A binder for this site has to cover a greasy surface while accommodating the charges around it. The target, a bacterial TfoX N-terminal domain-containing protein, presents hydrophobic side chains on both strands and helices, with arginines and acidic residues close by. Burying the former is generally favorable, whereas taking water away from a charge is costly unless a partner replaces it.

The target sequence: MGVYTGEKMFAFLVGEDIGLKLAPEDYEQALTLPGAGPMKPDKDAEPMREYVRMPKSILDDRDSFILWVERSAGYARRKLSQTA

The starting design, a 94-residue minibinder: SLSESDIEVVFRPLDDNPGVVVGISPRAIFLMPAPKTVTEDDARRGFAEALRNAEPNKIRTVTIGGYRYESLANRIGKDRWIILTRLDEDSALQ

This is the structural model for those sequences.
């Protein structure tokens, strides 16, 4: 199930995993987090483009989780502004 | 068992689009899109209700600030939940 800001999905939940859609800079940074990886909608699917599966250490840390959600939602907002 | 006062709501409104609310408590994290008329108190009540009724991998309905939402909850770690919501625009309460 996805979470949207306007028409743009930026977060996706399947099983115990949450993926966040991120701009290229933030995507590269997120992949350096221990336990992070590409987000798959199921174990046999191809990774979702631009999405990083957030590790539990981030989900358990209030400030980190808020930071990554803000980056993700902000990316979706910037794309809407650029294309509108 | 979850008191509304134990819930921290971080509200991030977007200009012309629904904002995103992050709800945080010892028991769960919560994401919801929030139309401009949805207040922090509305979000706290919705978070508490969604958590109270949480079942793994089960889509539930919750009303928040007069809007109908679908929620999906799953476990993170041993004692916490993650709850995502989606606004049901076709069934929104006015």
């Amino acid at each position: 199930m996805g979470v949207y800001t306007g028409e743009k999905m930026f977060a996706f939940l399947v099983g115990e995993d949450i993926g966040l859609k991120l701009a290229p800079e933030d995507y590269e940074q997120a992949l350096t987090l221990p336990g992070a990886g590409p987000m798959k909608p199921d174990k046999d699917a191809e990774p979702m483009r631009e999405y990083v599966r957030m590790p539990k250490s981030i989900l358990d840390d209030r400030d980190s989780f808020i930071l990554w959600v803000e980056r993700s939602a902000g990316y979706a907002r910037r794309k809407l502004s650029q294309t509108a | 068992s979850l008191s509304e006062s134990d819930i921290e709501v971080v509200f991030r409104p977007l200009d012309d689009n629904p904002g995103v609310v992050v709800g945080i408590s010892p028991r769960a994290i919560f994401l919801m899109p929030a139309p401009k008329t949805v207040t922090e108190d509305d979000a706290r009540r919705g978070f508490a209700e969604a958590l109270r009724n949480a079942e793994p991998n089960k889509i539930r309905t919750v009303t928040i600030g007069g809007y109908r939402y679908e929620s999906l909850a799953n476990r993170i770690g041993k004692d916490r939940w993650i709850i995502l919501t989606r606004l049901d625009e076709d069934s929104a309460l006015q």

All structures and outcomes here are computed predictions, plausible but untested by experiment.

The starting binder meets the target mostly with its strands. Its Val10, Val22, Ile24, Ile29 and Leu31 cover a helical patch that includes target Leu59, Phe65, Ile66 and Val69, while its Leu72, Ile82 and Leu84 rest on the target's strands. Binder Glu8, Arg12 and Arg80 form salt bridges with target Arg62, Glu70 and Asp60, respectively. Each variant is made from, and compared with, the best design so far, which I call the reference.

Under Leu14Phe/Arg86Lys, the predicted affinity of the binder moves upward. In a binder loop, Leu14 lay against target Thr5 and Arg77; the phenylalanine keeps Arg77 and trades Thr5 for Ala73 and Gly74, small residues that plausibly leave room for a ring. On binder strand 6, position 86 shifts from target Met1 to Tyr4. Binder Asp16 also gains a salt bridge to target Arg77. Neither substitution can take sole credit, and both enter the reference.

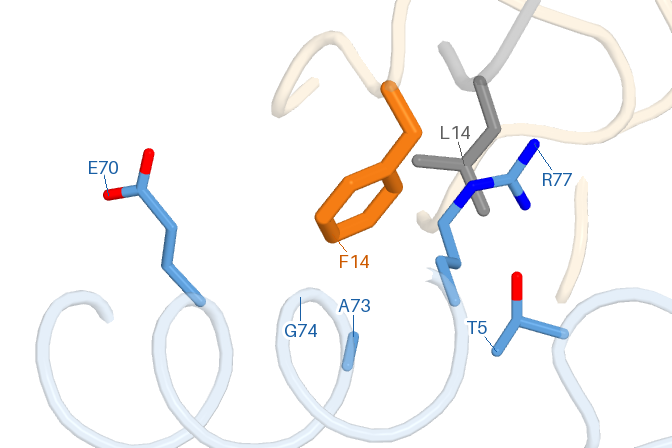
Leu14Phe, with the old side chain in gray, the new one in orange, and target residues including Thr5, Ala73, Gly74 and Arg77 in blue. Throughout, dashed lines are the polar contacts of just the one model drawn; the text follows the consensus of the predictions, so the two can differ.

With Glu8Asp/Val22Gly, the modelled complex seems more loosely bound. The shorter acid on binder strand 1 still pairs with target Arg62 but no longer packs against it. On strand 2, glycine gives up the valine's contacts with target Phe65 and Val69, and may also loosen the strand. Either change could be responsible, and neither is kept.

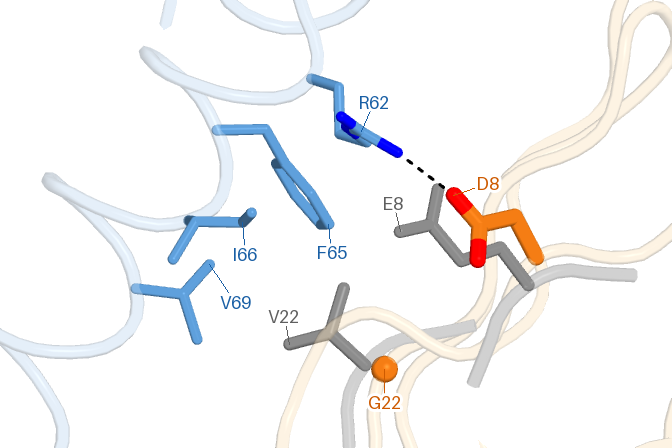
Glu8Asp/Val22Gly beside target Arg62, Phe65, Ile66 and Val69.

My guess is that Phe14Tyr/Asn74Leu greatly weakens predicted binding. The model cannot place this variant reliably, so its new contacts are unknown. Leucine cannot make the hydrogen bond that Asn74, on binder strand 5, offered to the backbone of target Gly15, and tyrosine adds a hydroxyl to a ring that sat against target Ala73 and Arg77. Both are suspects, and the reference stands.

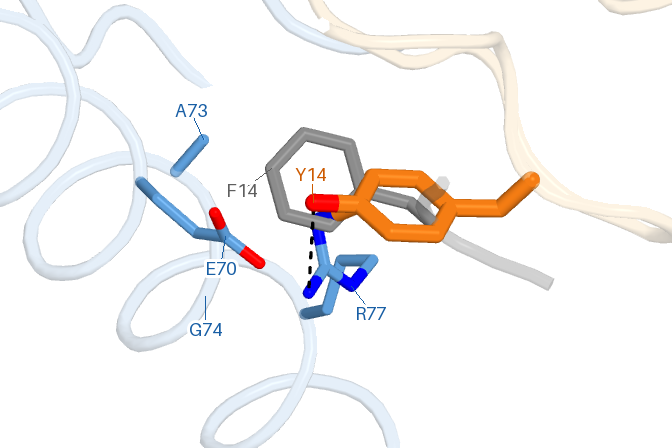
Phe14Tyr with target Glu70, Ala73, Gly74 and Arg77.

Under Ala28Ser, the computed affinity moves downward. Neither residue at this position on binder strand 3 makes lasting contact with the target, so the contacts do not explain the loss. Alanine stays.

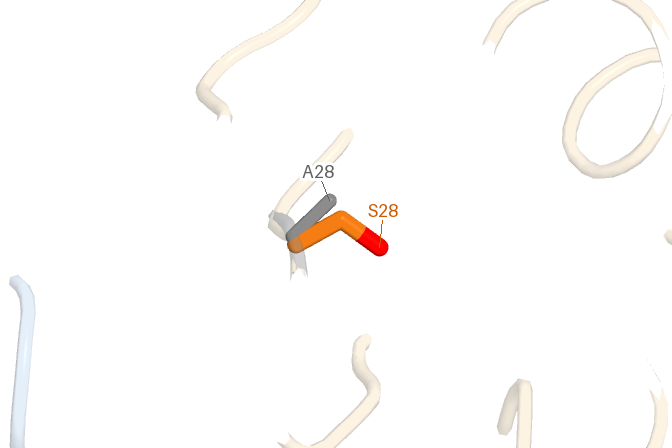
Ala28Ser, with no target residue near enough to be drawn.

With Ile29Ala, the complex is predicted to be far more loosely bound. Ile29, also on binder strand 3, sat against target Leu59 and Phe65, and the alanine variant has no dependable binding geometry. A lone methyl group probably cannot fill the space beside these large hydrophobic residues. The isoleucine is retained.

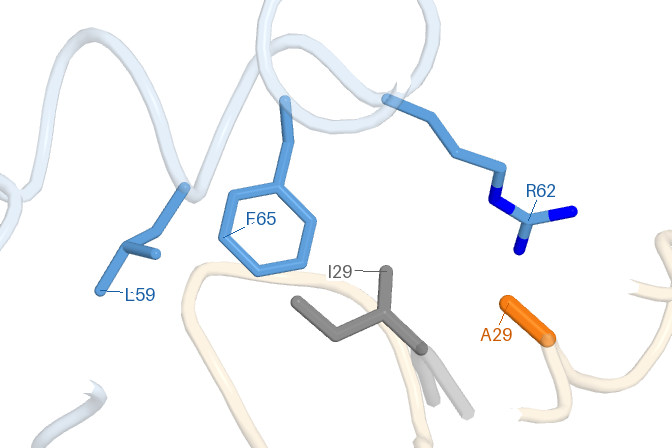
Ile29Ala near target Leu59, Arg62 and Phe65.

I expect from the model that Thr85Phe/Glu89Tyr strengthens binding. Position 85 on binder strand 6 only grazes target Met1, Gly2 and Val3, before and after. In binder helix 2, Tyr89 brushes target Glu7, where the glutamate had no stable contact. Elsewhere, binder Pro33 gains target Val3, and binder Leu31 moves from target Phe65 to Phe10. This repacking might help, as might removing an acid near target Glu7, but the causes cannot be separated. Both substitutions are carried forward.

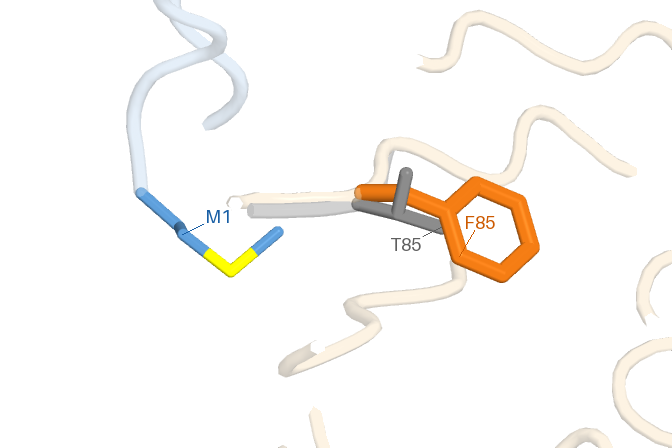
Thr85Phe next to target Met1.

Under Phe14Ile/Pro26Glu, the predicted affinity hardly moves. Binder Ile14 only skims target Glu70 and Gly74, where the ring leaned on Ala73 and Arg77, and binder loop position 26 stays out of the interface. The lost packing has no evident cost in this pair, which cautions against calling the ring essential. The reference is unchanged.

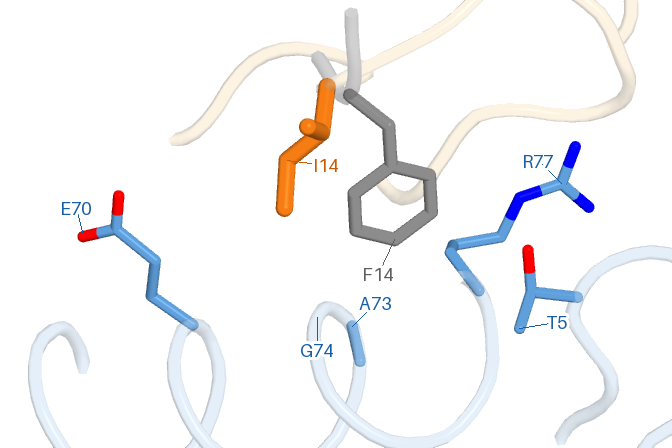
Phe14Ile among target Thr5, Glu70, Ala73, Gly74 and Arg77.

With Asp15Gln, the modelled complex seems about as tightly bound. Neither the acid nor the amide in this binder loop holds on to the target, so the charge appears to matter little in this reference. Asp15 remains.

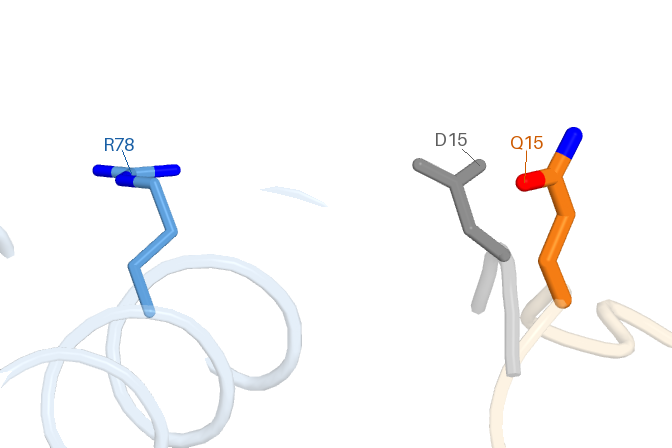
Asp15Gln and target Arg78.

My guess is that Tyr89Arg leaves predicted binding essentially unchanged. The tyrosine in binder helix 2 was only just in reach of target Glu7, and the arginine is similarly tentative with target Gly6 and Glu7. Opposite charges are now neighbors, but no salt bridge forms. Tyr89 stays.

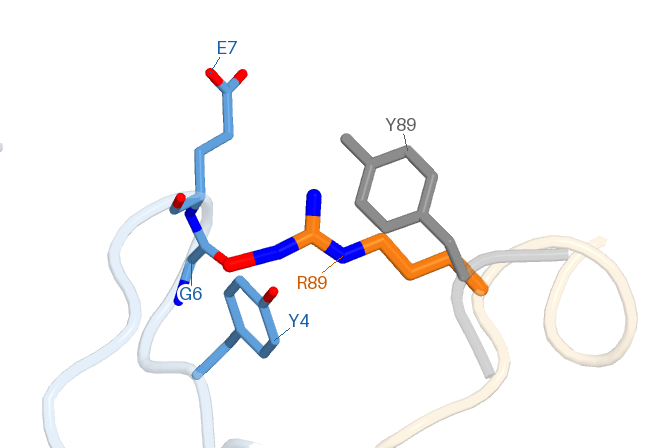
Tyr89Arg near target Tyr4, Gly6 and Glu7.

Under Pro33Val, the computed affinity moves upward. The proline on binder strand 3 touched target Val3; valine keeps that contact and adds target Phe10. Binder Val20 and Leu31 let go of that ring, and binder Val22 loses target Val69, so the packing is redistributed. Valine also suits a strand and restores the backbone NH that proline lacks, which may contribute. This variant becomes the reference.

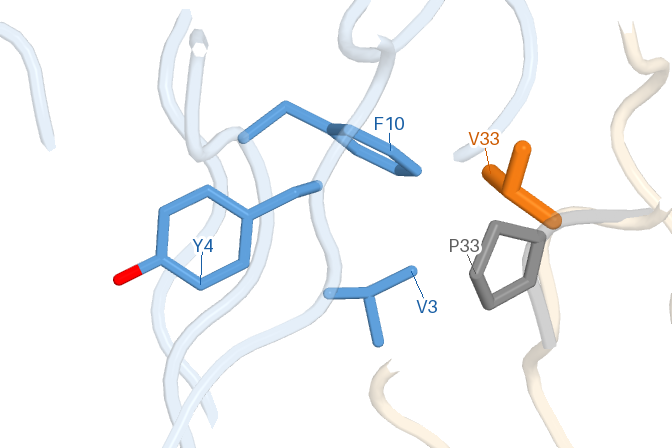
Pro33Val against target Val3, Tyr4 and Phe10.

With Glu8Tyr/Ile29Thr, the modelled complex seems more loosely bound. Binder Tyr8 loses the salt bridge to target Arg62 and scarcely reaches that residue. Binder Thr29 still meets target Phe65, but replaces packing against target Leu59 with a hydrogen bond to its backbone. The new bond apparently does not repay the combined loss of a charge pair and hydrophobic surface, and the variant is dropped.

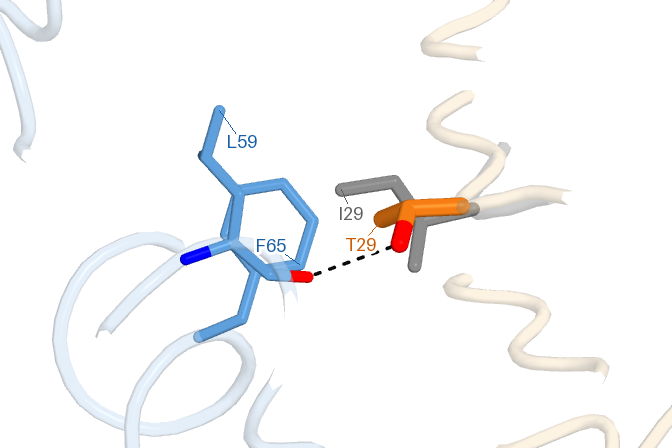
Ile29Thr beside target Leu59 and Phe65.

I expect that Leu72Asp/Phe85Tyr leaves binding much as it was. On binder strand 5, aspartate keeps the leucine's contacts with target Met1 and Leu13, while binder position 85 remains marginal. An acid beside hydrophobic residues would usually be costly; new contacts from binder Ile59 to target Met1 and from binder Asn74 to target Leu13 may compensate. Neither substitution is adopted.

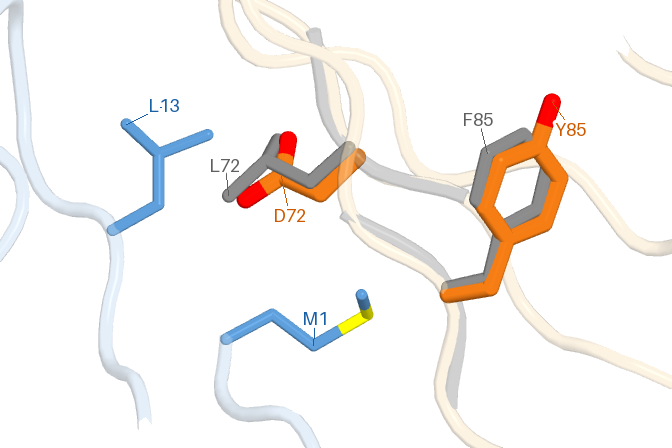
Leu72Asp/Phe85Tyr with target Met1 and Leu13.

Under Leu84Tyr, the predicted affinity moves sharply downward. Leu84, on binder strand 6, nestles among target Val3, Ala11, Phe12, Leu13 and Ile18. Tyrosine loses Ala11, Phe12 and Ile18 and picks up target Met1, as though it no longer settles into this hydrophobic pocket. The leucine is kept.

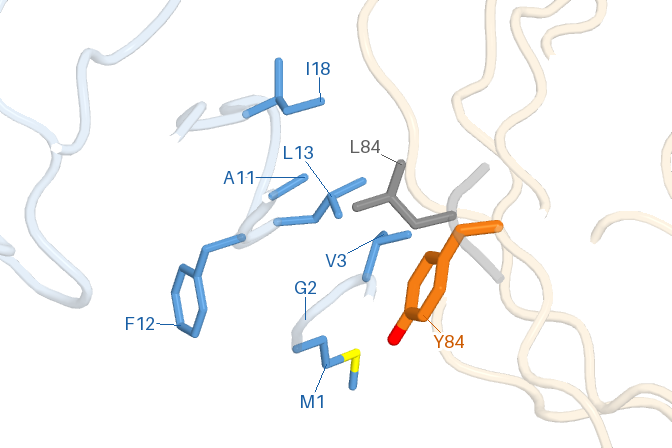
Leu84Tyr with target residues including Met1, Val3, Ala11, Phe12, Leu13 and Ile18.

With Arg12Met/Leu84Phe, the computed complex seems about as tightly bound. Met12 on binder strand 1 still lies against target Glu70, without the salt bridge, and binder Pro13 and Phe14 now touch that glutamate too. Binder Phe84 preserves all the leucine's pocket contacts, which suggests that tyrosine's trouble was its hydroxyl more than its ring. The reference keeps Arg12 and Leu84.

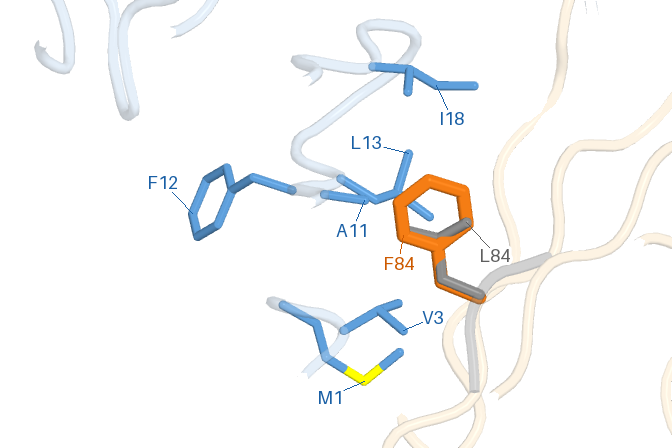
Leu84Phe among target Met1, Val3, Ala11, Phe12, Leu13 and Ile18.

My guess is that Pro18Glu strengthens predicted binding. The proline on binder strand 2 had no persistent partner, whereas glutamate hydrogen-bonds to target Thr5 and forms a salt bridge with target Arg77. Binder Asp15 now pairs with that arginine as well, and binder Val22 regains target Val69. The likely benefit is a carboxylate placed within reach of both a hydrogen-bond donor and a positive charge. Glu18 joins the reference.

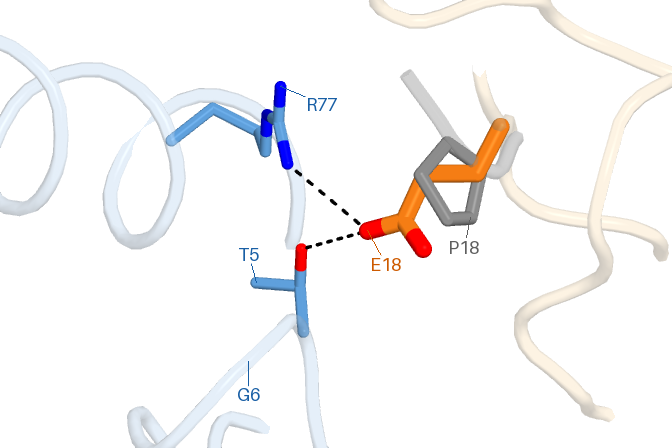
Pro18Glu near target Thr5, Gly6 and Arg77.

Under Arg75Lys, the modelled affinity stays about level. Both side chains on binder strand 5 are positive and make only glancing contact with target Glu16, so little changes chemically. Arg75 stays.

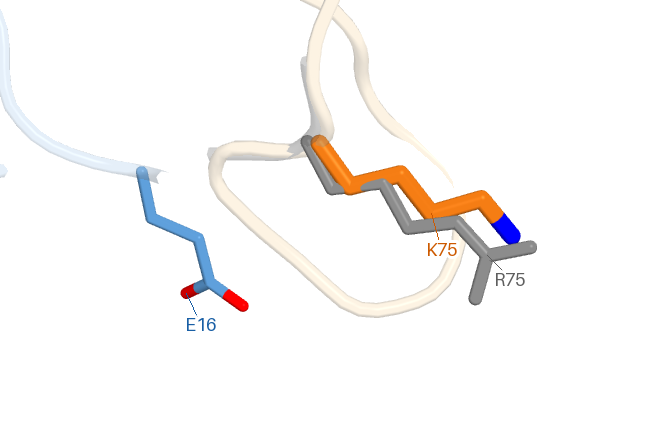
Arg75Lys and target Glu16.

With Glu8Pro, the predicted complex seems more loosely bound. Proline gives up both the packing and the salt bridge with target Arg62, and it may distort binder strand 1. Nearby hydrophobic contacts reshuffle, and the backbone of binder Gly77 gains a hydrogen bond to target Glu16, evidently without making up the difference. Glu8 is retained.

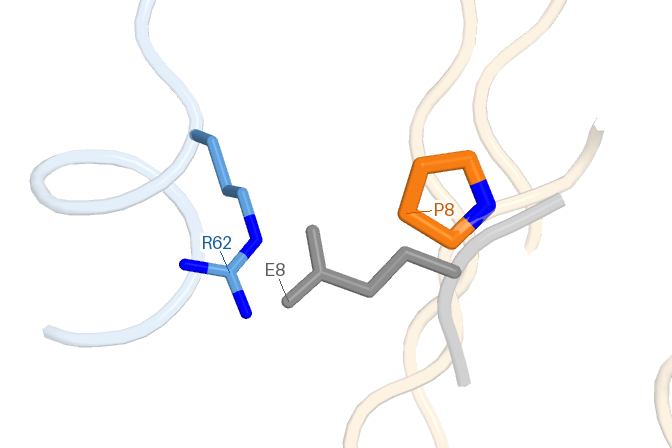
Glu8Pro beside target Arg62.

I expect that Phe14Arg weakens binding. The binder's new arginine still touches target Arg77 but loses target Ala73, and it brings two positive charges close together. Repulsion is a reasonable explanation, especially since uncharged isoleucine was tolerated here in an earlier pair. Phe14 remains.

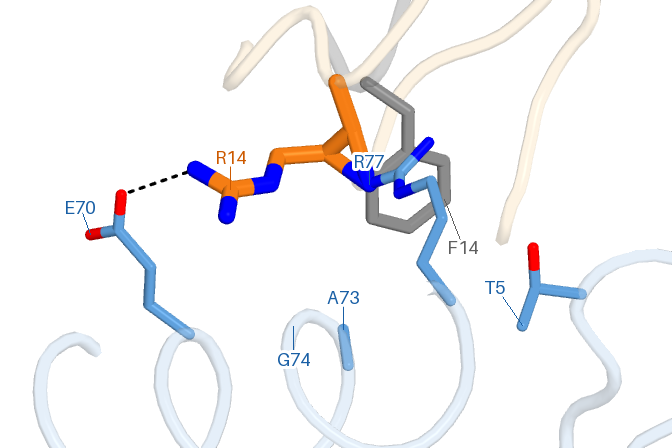
Phe14Arg with target Thr5, Glu70, Ala73, Gly74 and Arg77.

Under Val20Ala, the predicted affinity barely shifts. Trimming this side chain on binder strand 2 removes its contact with target Ala73, and binder Val22 loses target Val69. These contacts appear to contribute little, and the reference stands.

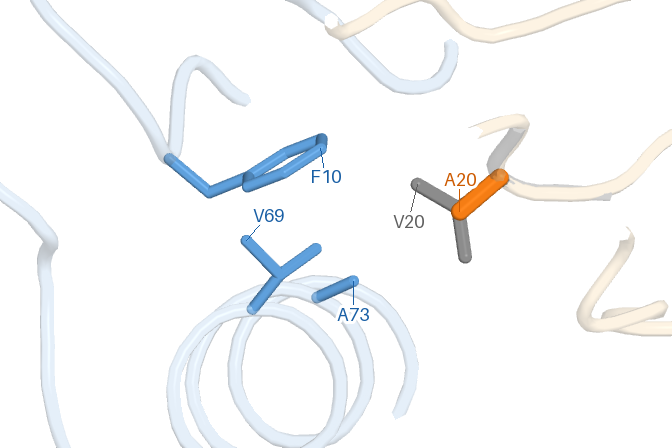
Val20Ala near target Phe10, Val69 and Ala73.

The best design overall carries Leu14Phe/Pro18Glu/Pro33Val/Thr85Phe/Arg86Lys/Glu89Tyr. It is predicted to bind far better than the start, with a confidently modelled interface in which binder Tyr89 now hydrogen-bonds to the backbone of target Gly6.

Its sequence: SLSESDIEVVFRPFDDNEGVVVGISPRAIFLMVAPKTVTEDDARRGFAEALRNAEPNKIRTVTIGGYRYESLANRIGKDRWIILFKLDYDSALQ

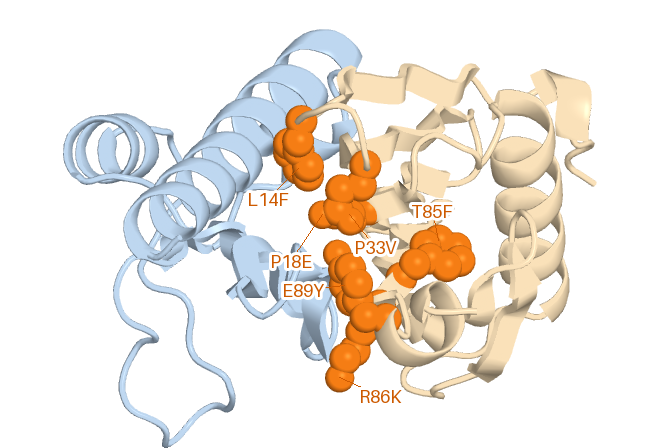
The whole final complex, with the target in pale blue, the binder in pale orange and the side chains that differ from the start as orange spheres.

For this target, the predictions favor substantial hydrophobic side chains at two binder positions: isoleucine at 29, against target Leu59 and Phe65, and leucine or perhaps phenylalanine at 84, in the pocket around target Val3, Leu13 and Ile18. They also favor valine at binder position 33, beside target Phe10, and a nonpolar residue at 14. Binder Val22 and Asn74 look worth keeping, although each was changed only as part of a pair. The same caution applies to crediting binder Phe85, Lys86 or Tyr89.

Around that core, the predictions favor acids facing the target's arginines: binder Glu8 at target Arg62, and binder Glu18, supported by Asp15, at target Arg77. Binder positions 20, 75 and 89 tolerate the alternatives tried against their final residues, as do 12, 72 and 85 in paired substitutions. What the model disfavors in the binder is a small side chain at 29, a tyrosine hydroxyl at 84, a positive charge at 14, proline in place of the acid at 8 and, for reasons the contacts do not reveal, serine at 28.